Refining a minibinder against an Apea-like HEPN domain

The target was an Apea-like HEPN domain-containing protein from Pseudoalteromonas caenipelagi, possibly a single domain of it. Its binding site was mostly helical, with hydrophobic and aromatic side chains interspersed with polar and charged ones.

Target sequence: MTTFKMFLCFVFAIEAICSVSDKRIVEGLANFVSTIDMPSPAAKQMKSIYKIRSKIVHHGQTFVARNDIKLAQMLSQSAIYKAMHIYDKLVQKSGSLKRKDWSDAVQTGVT

Starting binder, 63 residues: MKILEEAKKAYELVKSSKNKEEKEKIFDDYKELVKEELEKNDDVVVRIFVAVFAIMAGLVLSS

Here is the predicted structure of the unmutated complex.
């Protein structure tokens, strides 16, 4: 089984949550993951992971190191739990969810 | 709230499953939930369901 497909799945999950344009996707993803309460430099790690994603997508790279796959998996799991938490807090606060409130909360980690 | 609990339950079941065939069954059942959510207008819920779908796909591939 090719390792790059697993890696891309994990990165795609983070992208699905973040609602950022292609112009600023690396910065937006780094900002979002920095709001996750994780040890050490999540933002720097996300930027590194996105460079690997770019090599796979644009340059045909098929190898991804095991530690990078594990990191992408860990970041994506933390991202979905953080997203669920943000959603619950915003709906609890106002009874419904507006898209701007979601985008702001995801970008800042503040509900 | 009930909707996000279903996504979380599906993810935890795939994560705890010991073999690929079980993961694939759970993933296939979850695909139907995602299709239902895509027909609704709640963009954020759809995004969360799609993100969980992507992680589960990755876990199935790693089995």
């Amino acid at each position: 089984m090719t390792t790059f497909k697993m890696f891309l799945c994990f990165v795609f999950a983070i992208e699905a949550i973040c609602s950022v344009s292609d112009k600023r996707i690396v910065e937006g993803l780094a900002n979002f993951v920095s709001t996750i309460d994780m040890p050490s430099p999540a933002a720097k790690q996300m930027k590194s992971i996105y460079k690997i994603r770019s090599k796979i997508v644009h340059h045909g790279q098929t190898f991804v190191a095991r530690n990078d796959i594990k990191l992408a998996q860990m970041l994506s799991q933390s991202a979905i739990y953080k997203a669920m938490h943000i959603y619950d807090k915003l709906v609890q606060k106002s009874g419904s969810l507006k898209r701007k409130d979601w985008s702001d909360a995801v970008q800042t980690g503040v509900t | 709230m009930k909707i996000l609990e279903e996504a979380k339950k599906a993810y935890e079941l795939v994560k705890s499953s010991k073999n690929k065939e079980e993961k694939e069954k759970i993933f296939d059942d979850y695909k139907e939930l995602v299709k239902e959510e895509l027909e609704k207008n709640d963009d954020v819920v759809v995004r969360i369901f799609v993100a969980v779908f992507a992680i589960m796909a990755g876990l199935v591939l790693s089995s």

All structures and outcomes described here were computed, and no binding was measured.

The starting binder met the target mainly through two helices. Helix 1 lay against target Q77, I80, Y81, M84 and Y87. Helix 3 ran from target L97, R99 and W102, past F12 and A13, to K5 and M6. Each design added mutations to the parent sequence, meaning the best binder found up to that point. Mutated positions always refer to the binder.

Design 1. Combining A to I at position 51, I to L at position 55 and A to E at position 57 was predicted to be a large setback. In the parent sequence, A51 sat against target A13 and I17, I55 against F10, A13, S76 and I80, and A57 just grazed C9. The variant could not be placed reliably on the target, so its contacts offered no explanation. Crowding at position 51 was one possibility.

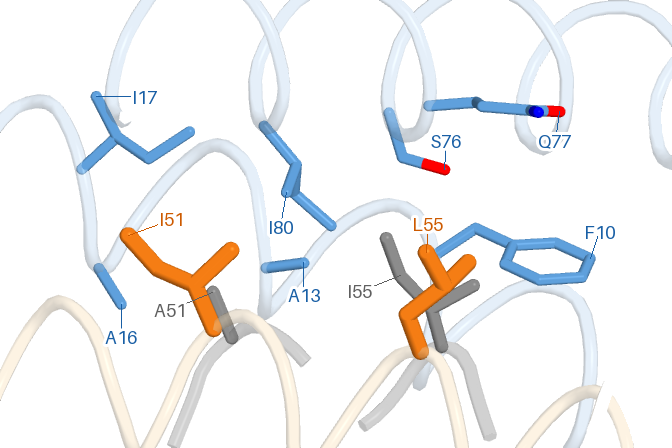
I to L at position 55 and A to I at position 51 near target F10, A13, I17 and I80, with old side chains gray, new ones orange and target residues blue. Throughout, dashed lines are the polar contacts of just the one model drawn; the description keeps to bonds found in a majority of the models.

Design 2. When V to I at position 44 and S to L at position 62 were introduced into the parent sequence, predicted binding was greatly weakened. Binder I44 kept the valine's contacts with target L97 and W102 but lost Y87. At the other end of helix 3, L62 reached target F10 as well as M6. Elsewhere, binder K8, Y11 and I48 lost contact with target Y81, I80 and A83, respectively, suggesting that the added bulk shifted the binder's fit.

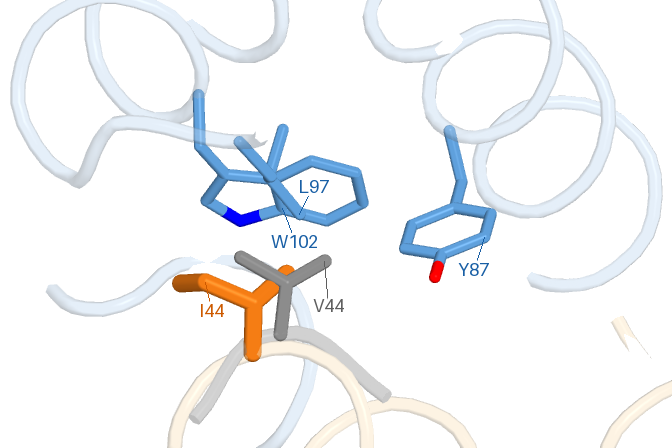
V to I at position 44, beside target Y87, L97 and W102.

Design 3. Carrying D to G at position 42 and A to V at position 54, the binder was predicted to interact far more weakly than the parent sequence. Its loop residue D42 had only brushed target Y87, while A54 had rested on F12 and A13. No dependable complex emerged. Glycine may have loosened the loop before helix 3, or valine, which branches close to the backbone, may have suited that helix poorly.

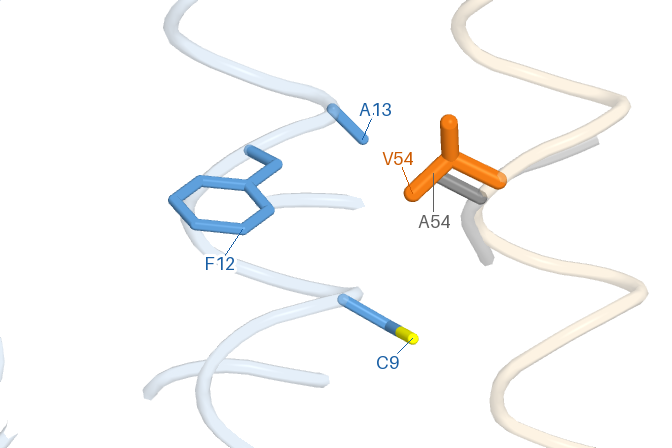
A to V at position 54, facing target C9, F12 and A13.

Design 4. With K to H at position 2 and A to N at position 54, modelled engagement of the target intensified. Position 2, in a loop, made no steady contact in either form. Binder N54 kept the alanine's contacts with target F12 and A13 and added C9, making it the likelier contributor, though it was not tested alone. Binder V50 moved from target F12 to A16, I55 traded F10 for Q77, and S62 slipped away from M6. Both mutations were carried forward into the new parent sequence.

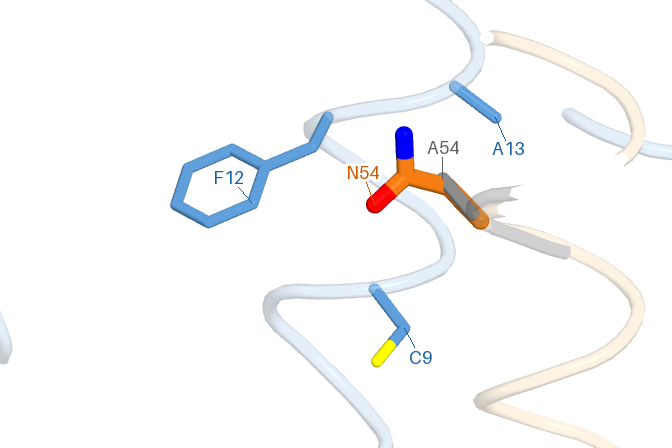
A to N at position 54, facing target C9, F12 and A13.

Design 5. Within the binding region, Y to L at position 11, V to Y at position 45 and I to Y at position 55 disfavored predicted binding. Binder Y11 had hydrogen-bonded to target Q77 and lain against I80 and Y81, whereas leucine kept only Y81. Binder Y45 met target Y87 as valine had. Binder Y55 gained target F10 and a hydrogen bond to Q77 but gave up A13 and S76, perhaps because the ring was too large to settle between the target helices.

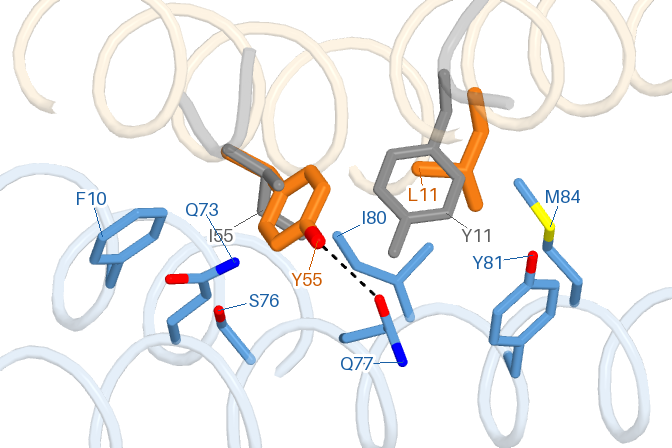
I to Y at position 55 and Y to L at position 11, near target F10, Q77, I80 and Y81.

Design 6. Combining Y to F at position 11, V to I at position 50 and N to A at position 54 was a predicted setback. Lacking a hydroxyl, binder F11 lost the hydrogen bond to target Q77, and it also left I80. Binder I50 only skimmed target A16, where valine had made contact, and A54 kept A13 without C9 or F12. This fitted a useful role for the asparagine, although contacts thinned at all three positions.

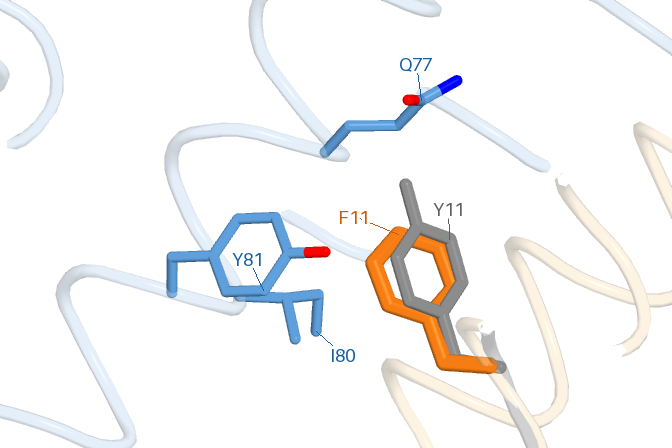
Y to F at position 11, beside target Q77, I80 and Y81.

Design 7. When L to F at position 4, K to W at position 8 and G to F at position 58 entered the parent sequence, computed binding was weakened. Binder F4 retained target M84 and Y87, W8 added I80 to Y81 and M84, and F58 leaned on M6 and F10, which glycine had hardly reached. However, binder Y11 lost target I80 and Y81, and E12 lost its hydrogen bond to Y81. The tryptophan may have displaced its neighbors on helix 1.

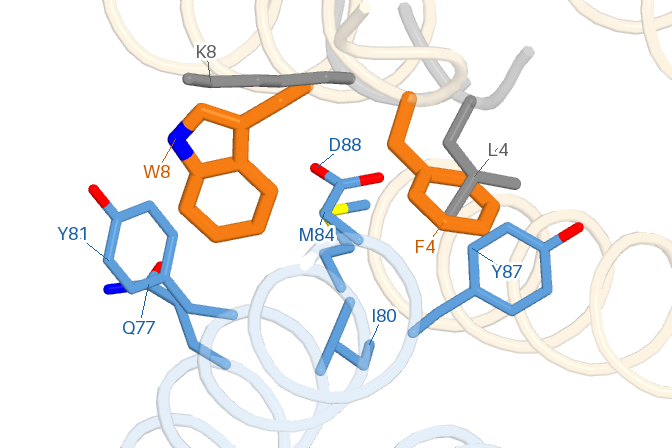
K to W at position 8 and L to F at position 4, near target I80, Y81, M84 and Y87.

Design 8. Carrying R to Y at position 47 and L to K at position 61, the binder formed a far weaker modelled interaction than the parent sequence. Its R47 had hydrogen-bonded to target S19 and the backbone of A16 and C18. Tyrosine instead bonded to target R99 and touched W102. Binder K61 exchanged target M6 for C9 and stayed beside the positively charged K5. Either the lost arginine bonds or charge repulsion could have been costly.

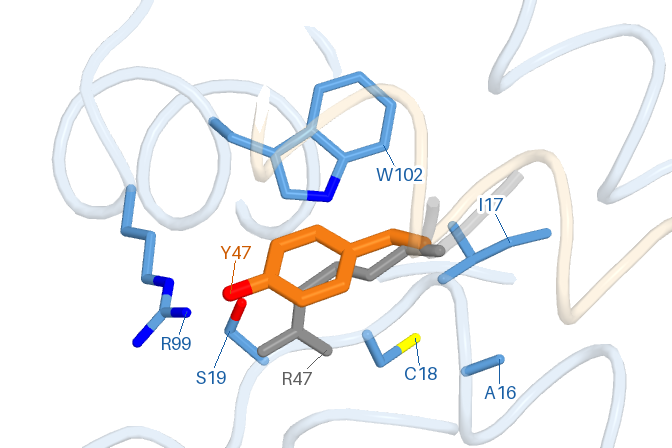
R to Y at position 47, among target A16, C18, S19, R99 and W102.

Design 9. With Y to L at position 11 and V to I at position 44, predicted engagement persisted essentially unchanged, and the parent sequence was kept. Binder L11 lost the hydrogen bond to target Q77 and scarcely reached I80 and Y81, while I44 preserved contact with Y87, L97 and W102. New contacts from binder K15 to target Q77 and binder L59 to target Q73 may have compensated. The tolerance of I44 here cast suspicion on L62 in design 2, though the backgrounds differed.

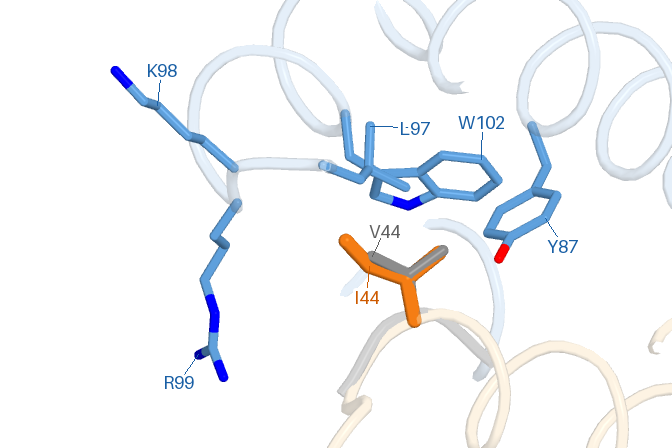
V to I at position 44, beside target Y87, L97, R99 and W102.

Design 10. At the interface, Y to W at position 11 and I to R at position 48 strongly disfavored predicted binding. Binder Y11 had lain along target Q77, I80 and Y81, and I48 had nestled among A83, M84 and W102. The variant had no trustworthy bound structure. Burying a charge in that hydrophobic patch was a plausible cause, but the larger ring at position 11 could not be cleared.

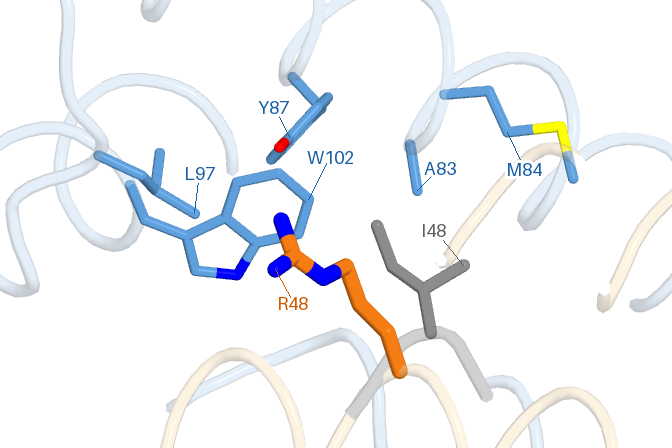
I to R at position 48, among target A83, M84, Y87 and W102.

Design 11. Pairing L to F at position 59 with L to N at position 61 was expected to be a large setback. Position 59 switched from target F10 to Q73, and position 61 left target K5 and M6 for the target's M1. Farther away, binder R47 lost its hydrogen bond to the backbone of target C18. The two leucines may have held this end of helix 3 against nonpolar surface in a way their replacements could not.

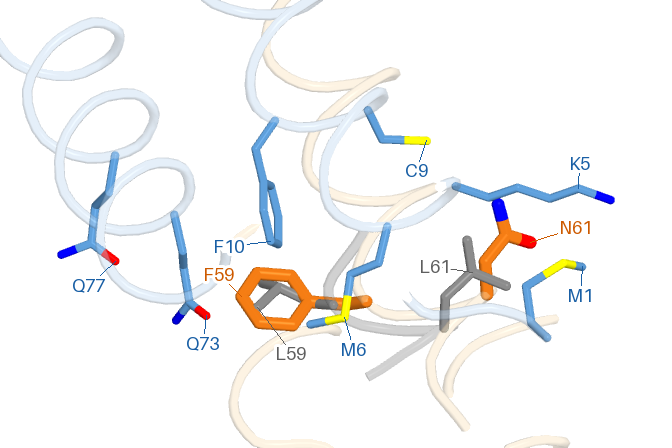
L to N at position 61 and L to F at position 59, near target M1, K5, M6, F10 and Q73.

Design 12. When E to Q at position 12 and I to K at position 55 were introduced, predicted binding was greatly weakened. Binder E12 had hydrogen-bonded to target Y81, and I55 had fitted among A13, S76, Q77 and I80. The new complex was too uncertain to interpret. Glutamine can still form hydrogen bonds, so the likelier problem was a lysine entering a tight space with no acidic partner.

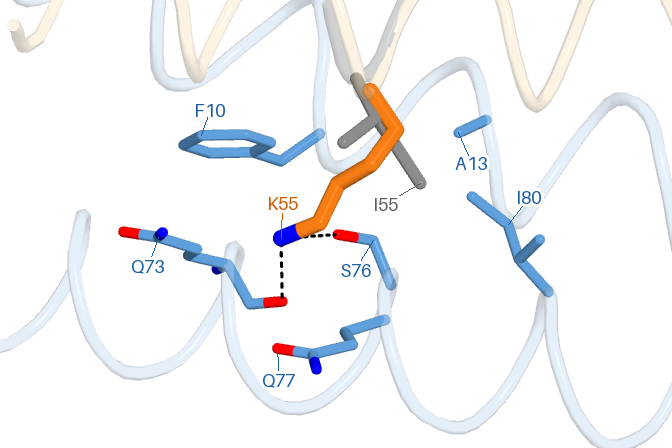
I to K at position 55, among target A13, S76, Q77 and I80.

Design 13. Carrying E to Y at position 12 and N to E at position 54, the binder formed a weaker computed interaction than the parent sequence. Binder Y12 merely brushed target Y81, where glutamate had made a hydrogen bond. Binder E54 kept target F12 and A13 but lost C9. Either loss may have mattered, as may the new charge against a largely nonpolar surface.

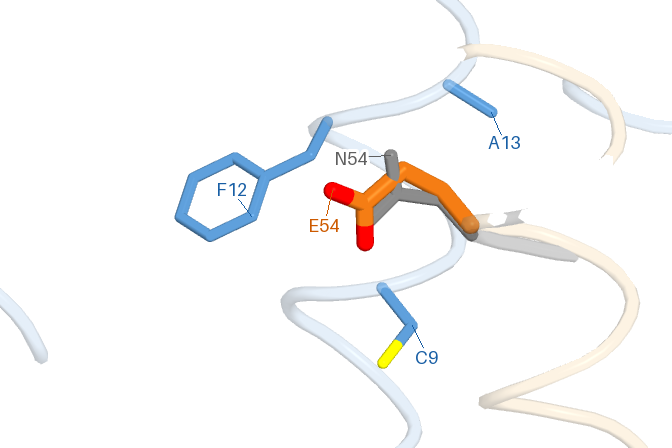
N to E at position 54, facing target C9, F12 and A13.

Design 14. With L to F at position 4, L to Q at position 59 and L to M at position 61, modelled engagement waned sharply. Binder F4 kept target Y87 but lost M84, and the polar Q59 only grazed F10, which leucine had covered. Binder M61 added target C9 to K5 and M6. Binder Y11, V44 and I48 also lost target I80, Y87 and M84, respectively, suggesting a general loosening of hydrophobic packing.

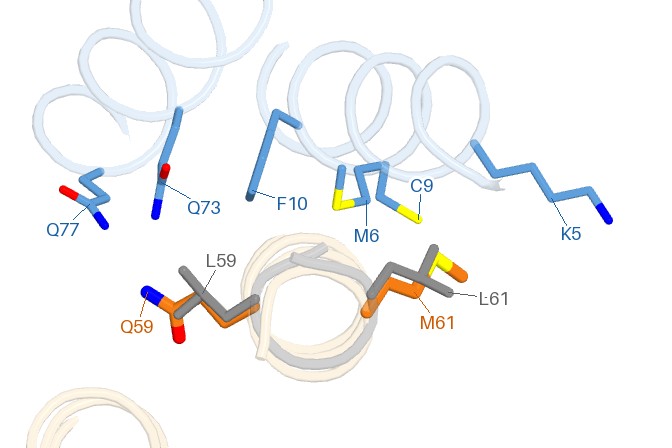
L to M at position 61 and L to Q at position 59, near target K5, M6, C9 and F10.

Design 15. Within helix 3, R to F at position 47, V to L at position 50 and S to D at position 62 disfavored predicted binding. Binder F47 touched target S19, R99 and W102 but could not supply the arginine's hydrogen bonds, and L50 drew back from A16. Binder D62 gained target M6 and a salt bridge to R66, while binder D43 lost its bridge to R99. The gains at one end of the helix apparently failed to repay the losses at the other.

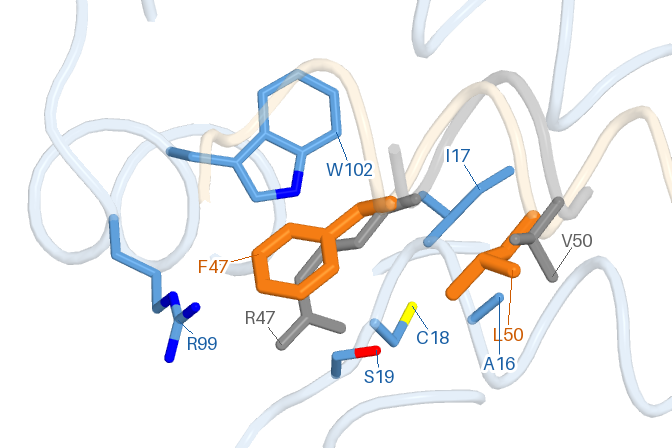
R to F at position 47 and V to L at position 50, near target A16, S19, R99 and W102.

Design 16. Combining K to R at position 8, Y to V at position 11 and L to V at position 59 was predicted to be a major setback. Binder R8 still met target Y81 and M84, and V59 still met F10. Binder V11 hardly reached target Q77 and lost I80 and Y81, while I48 lost A83. Because similar losses were tolerated in design 9, the contacts did not explain the size of the decline.

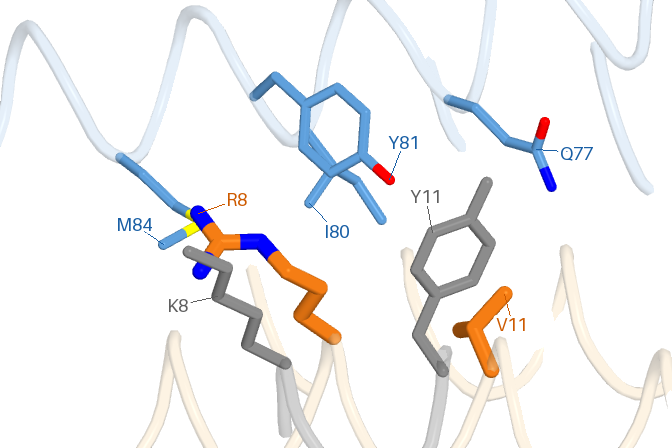
Y to V at position 11 and K to R at position 8, near target Q77, I80, Y81 and M84.

Design 17. When L to V at position 33, D to E at position 43 and I to A at position 55 were introduced, predicted binding was improved. Position 33, on helix 2, made no steady target contact. Binder E43 kept the salt bridge to target R99 and added packing with its longer side chain. Binder A55 only skimmed the surface around target A13, S76 and I80 where isoleucine had sat, possibly relieving crowding. Binder K15 gained hydrogen bonds to target Q77 and Y81 as Y11 lost its bond to Q77. No mutation could be credited alone, and all three joined the parent sequence.

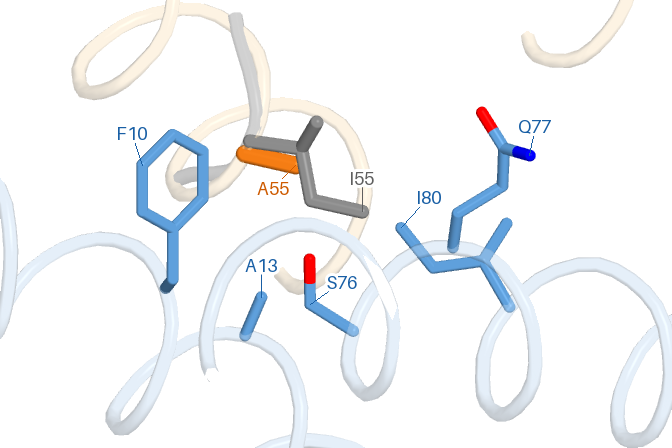
I to A at position 55, among target F10, A13, S76, Q77 and I80.

Design 18. Carrying Y to F at position 11 and E to K at position 39, the binder formed a predicted interaction that roughly matched that of the parent sequence. Binder F11 retained target Q77, I80 and Y81, and position 39, on helix 2, had no steady contact before or after. The tyrosine hydroxyl no longer bonded to target Q77 in this parent sequence, which may have made it dispensable. Neither mutation was kept.

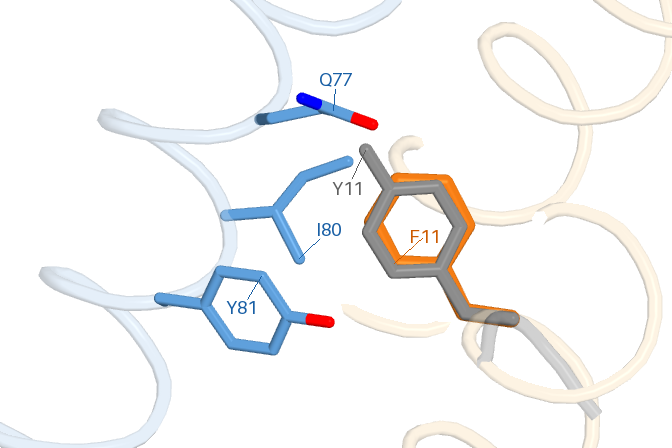
Y to F at position 11, beside target Q77, I80 and Y81.

The best binder overall was design 17, which had a confidently modelled interface and was predicted to bind far better than the start. It carried K to H at position 2, L to V at position 33, D to E at position 43, A to N at position 54 and I to A at position 55.

Final sequence: MHILEEAKKAYELVKSSKNKEEKEKIFDDYKEVVKEELEKNDEVVVRIFVAVFNAMAGLVLSS

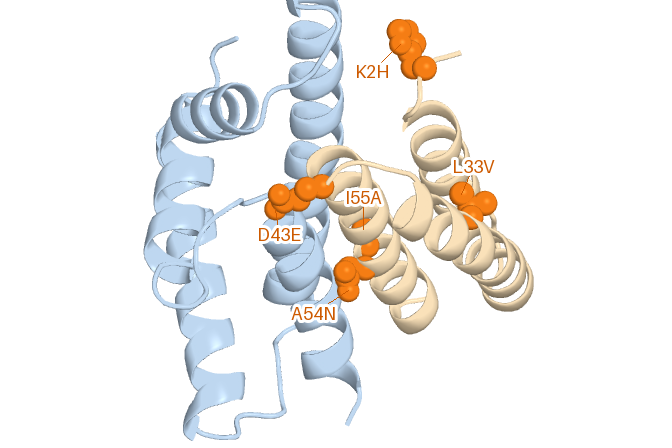
The final complex, with the target pale blue, the binder pale orange and side chains that differ from the start as orange spheres.

The predictions favored a hydrophobic face of modestly sized side chains, although mutations always came in groups, so each preference remained an inference. Binder L4, V44, V45 and I48 covered the target patch of A83, M84, Y87, L97 and W102. Binder V50, A51 and V52 met target A13, A16, I17 and I80, while leucines at positions 59 and 61 held target F10, Q73, K5 and M6. In the middle of helix 3, the favored pairing was a neutral asparagine at position 54 and a small alanine at position 55.

Around that face, the predictions favored polar partners: arginine at position 47 for the backbone of target A16 and C18, an acid at position 43 for target R99, and binder E12 and K15 for target Y81 and Q77. Position 11 accepted tyrosine and, in some backgrounds, phenylalanine or leucine. The predictions argued against charges at positions 48, 54 and 55, aromatic rings at position 47, replacement of the leucines at positions 59 and 61, and added bulk that won local contacts at the expense of existing ones.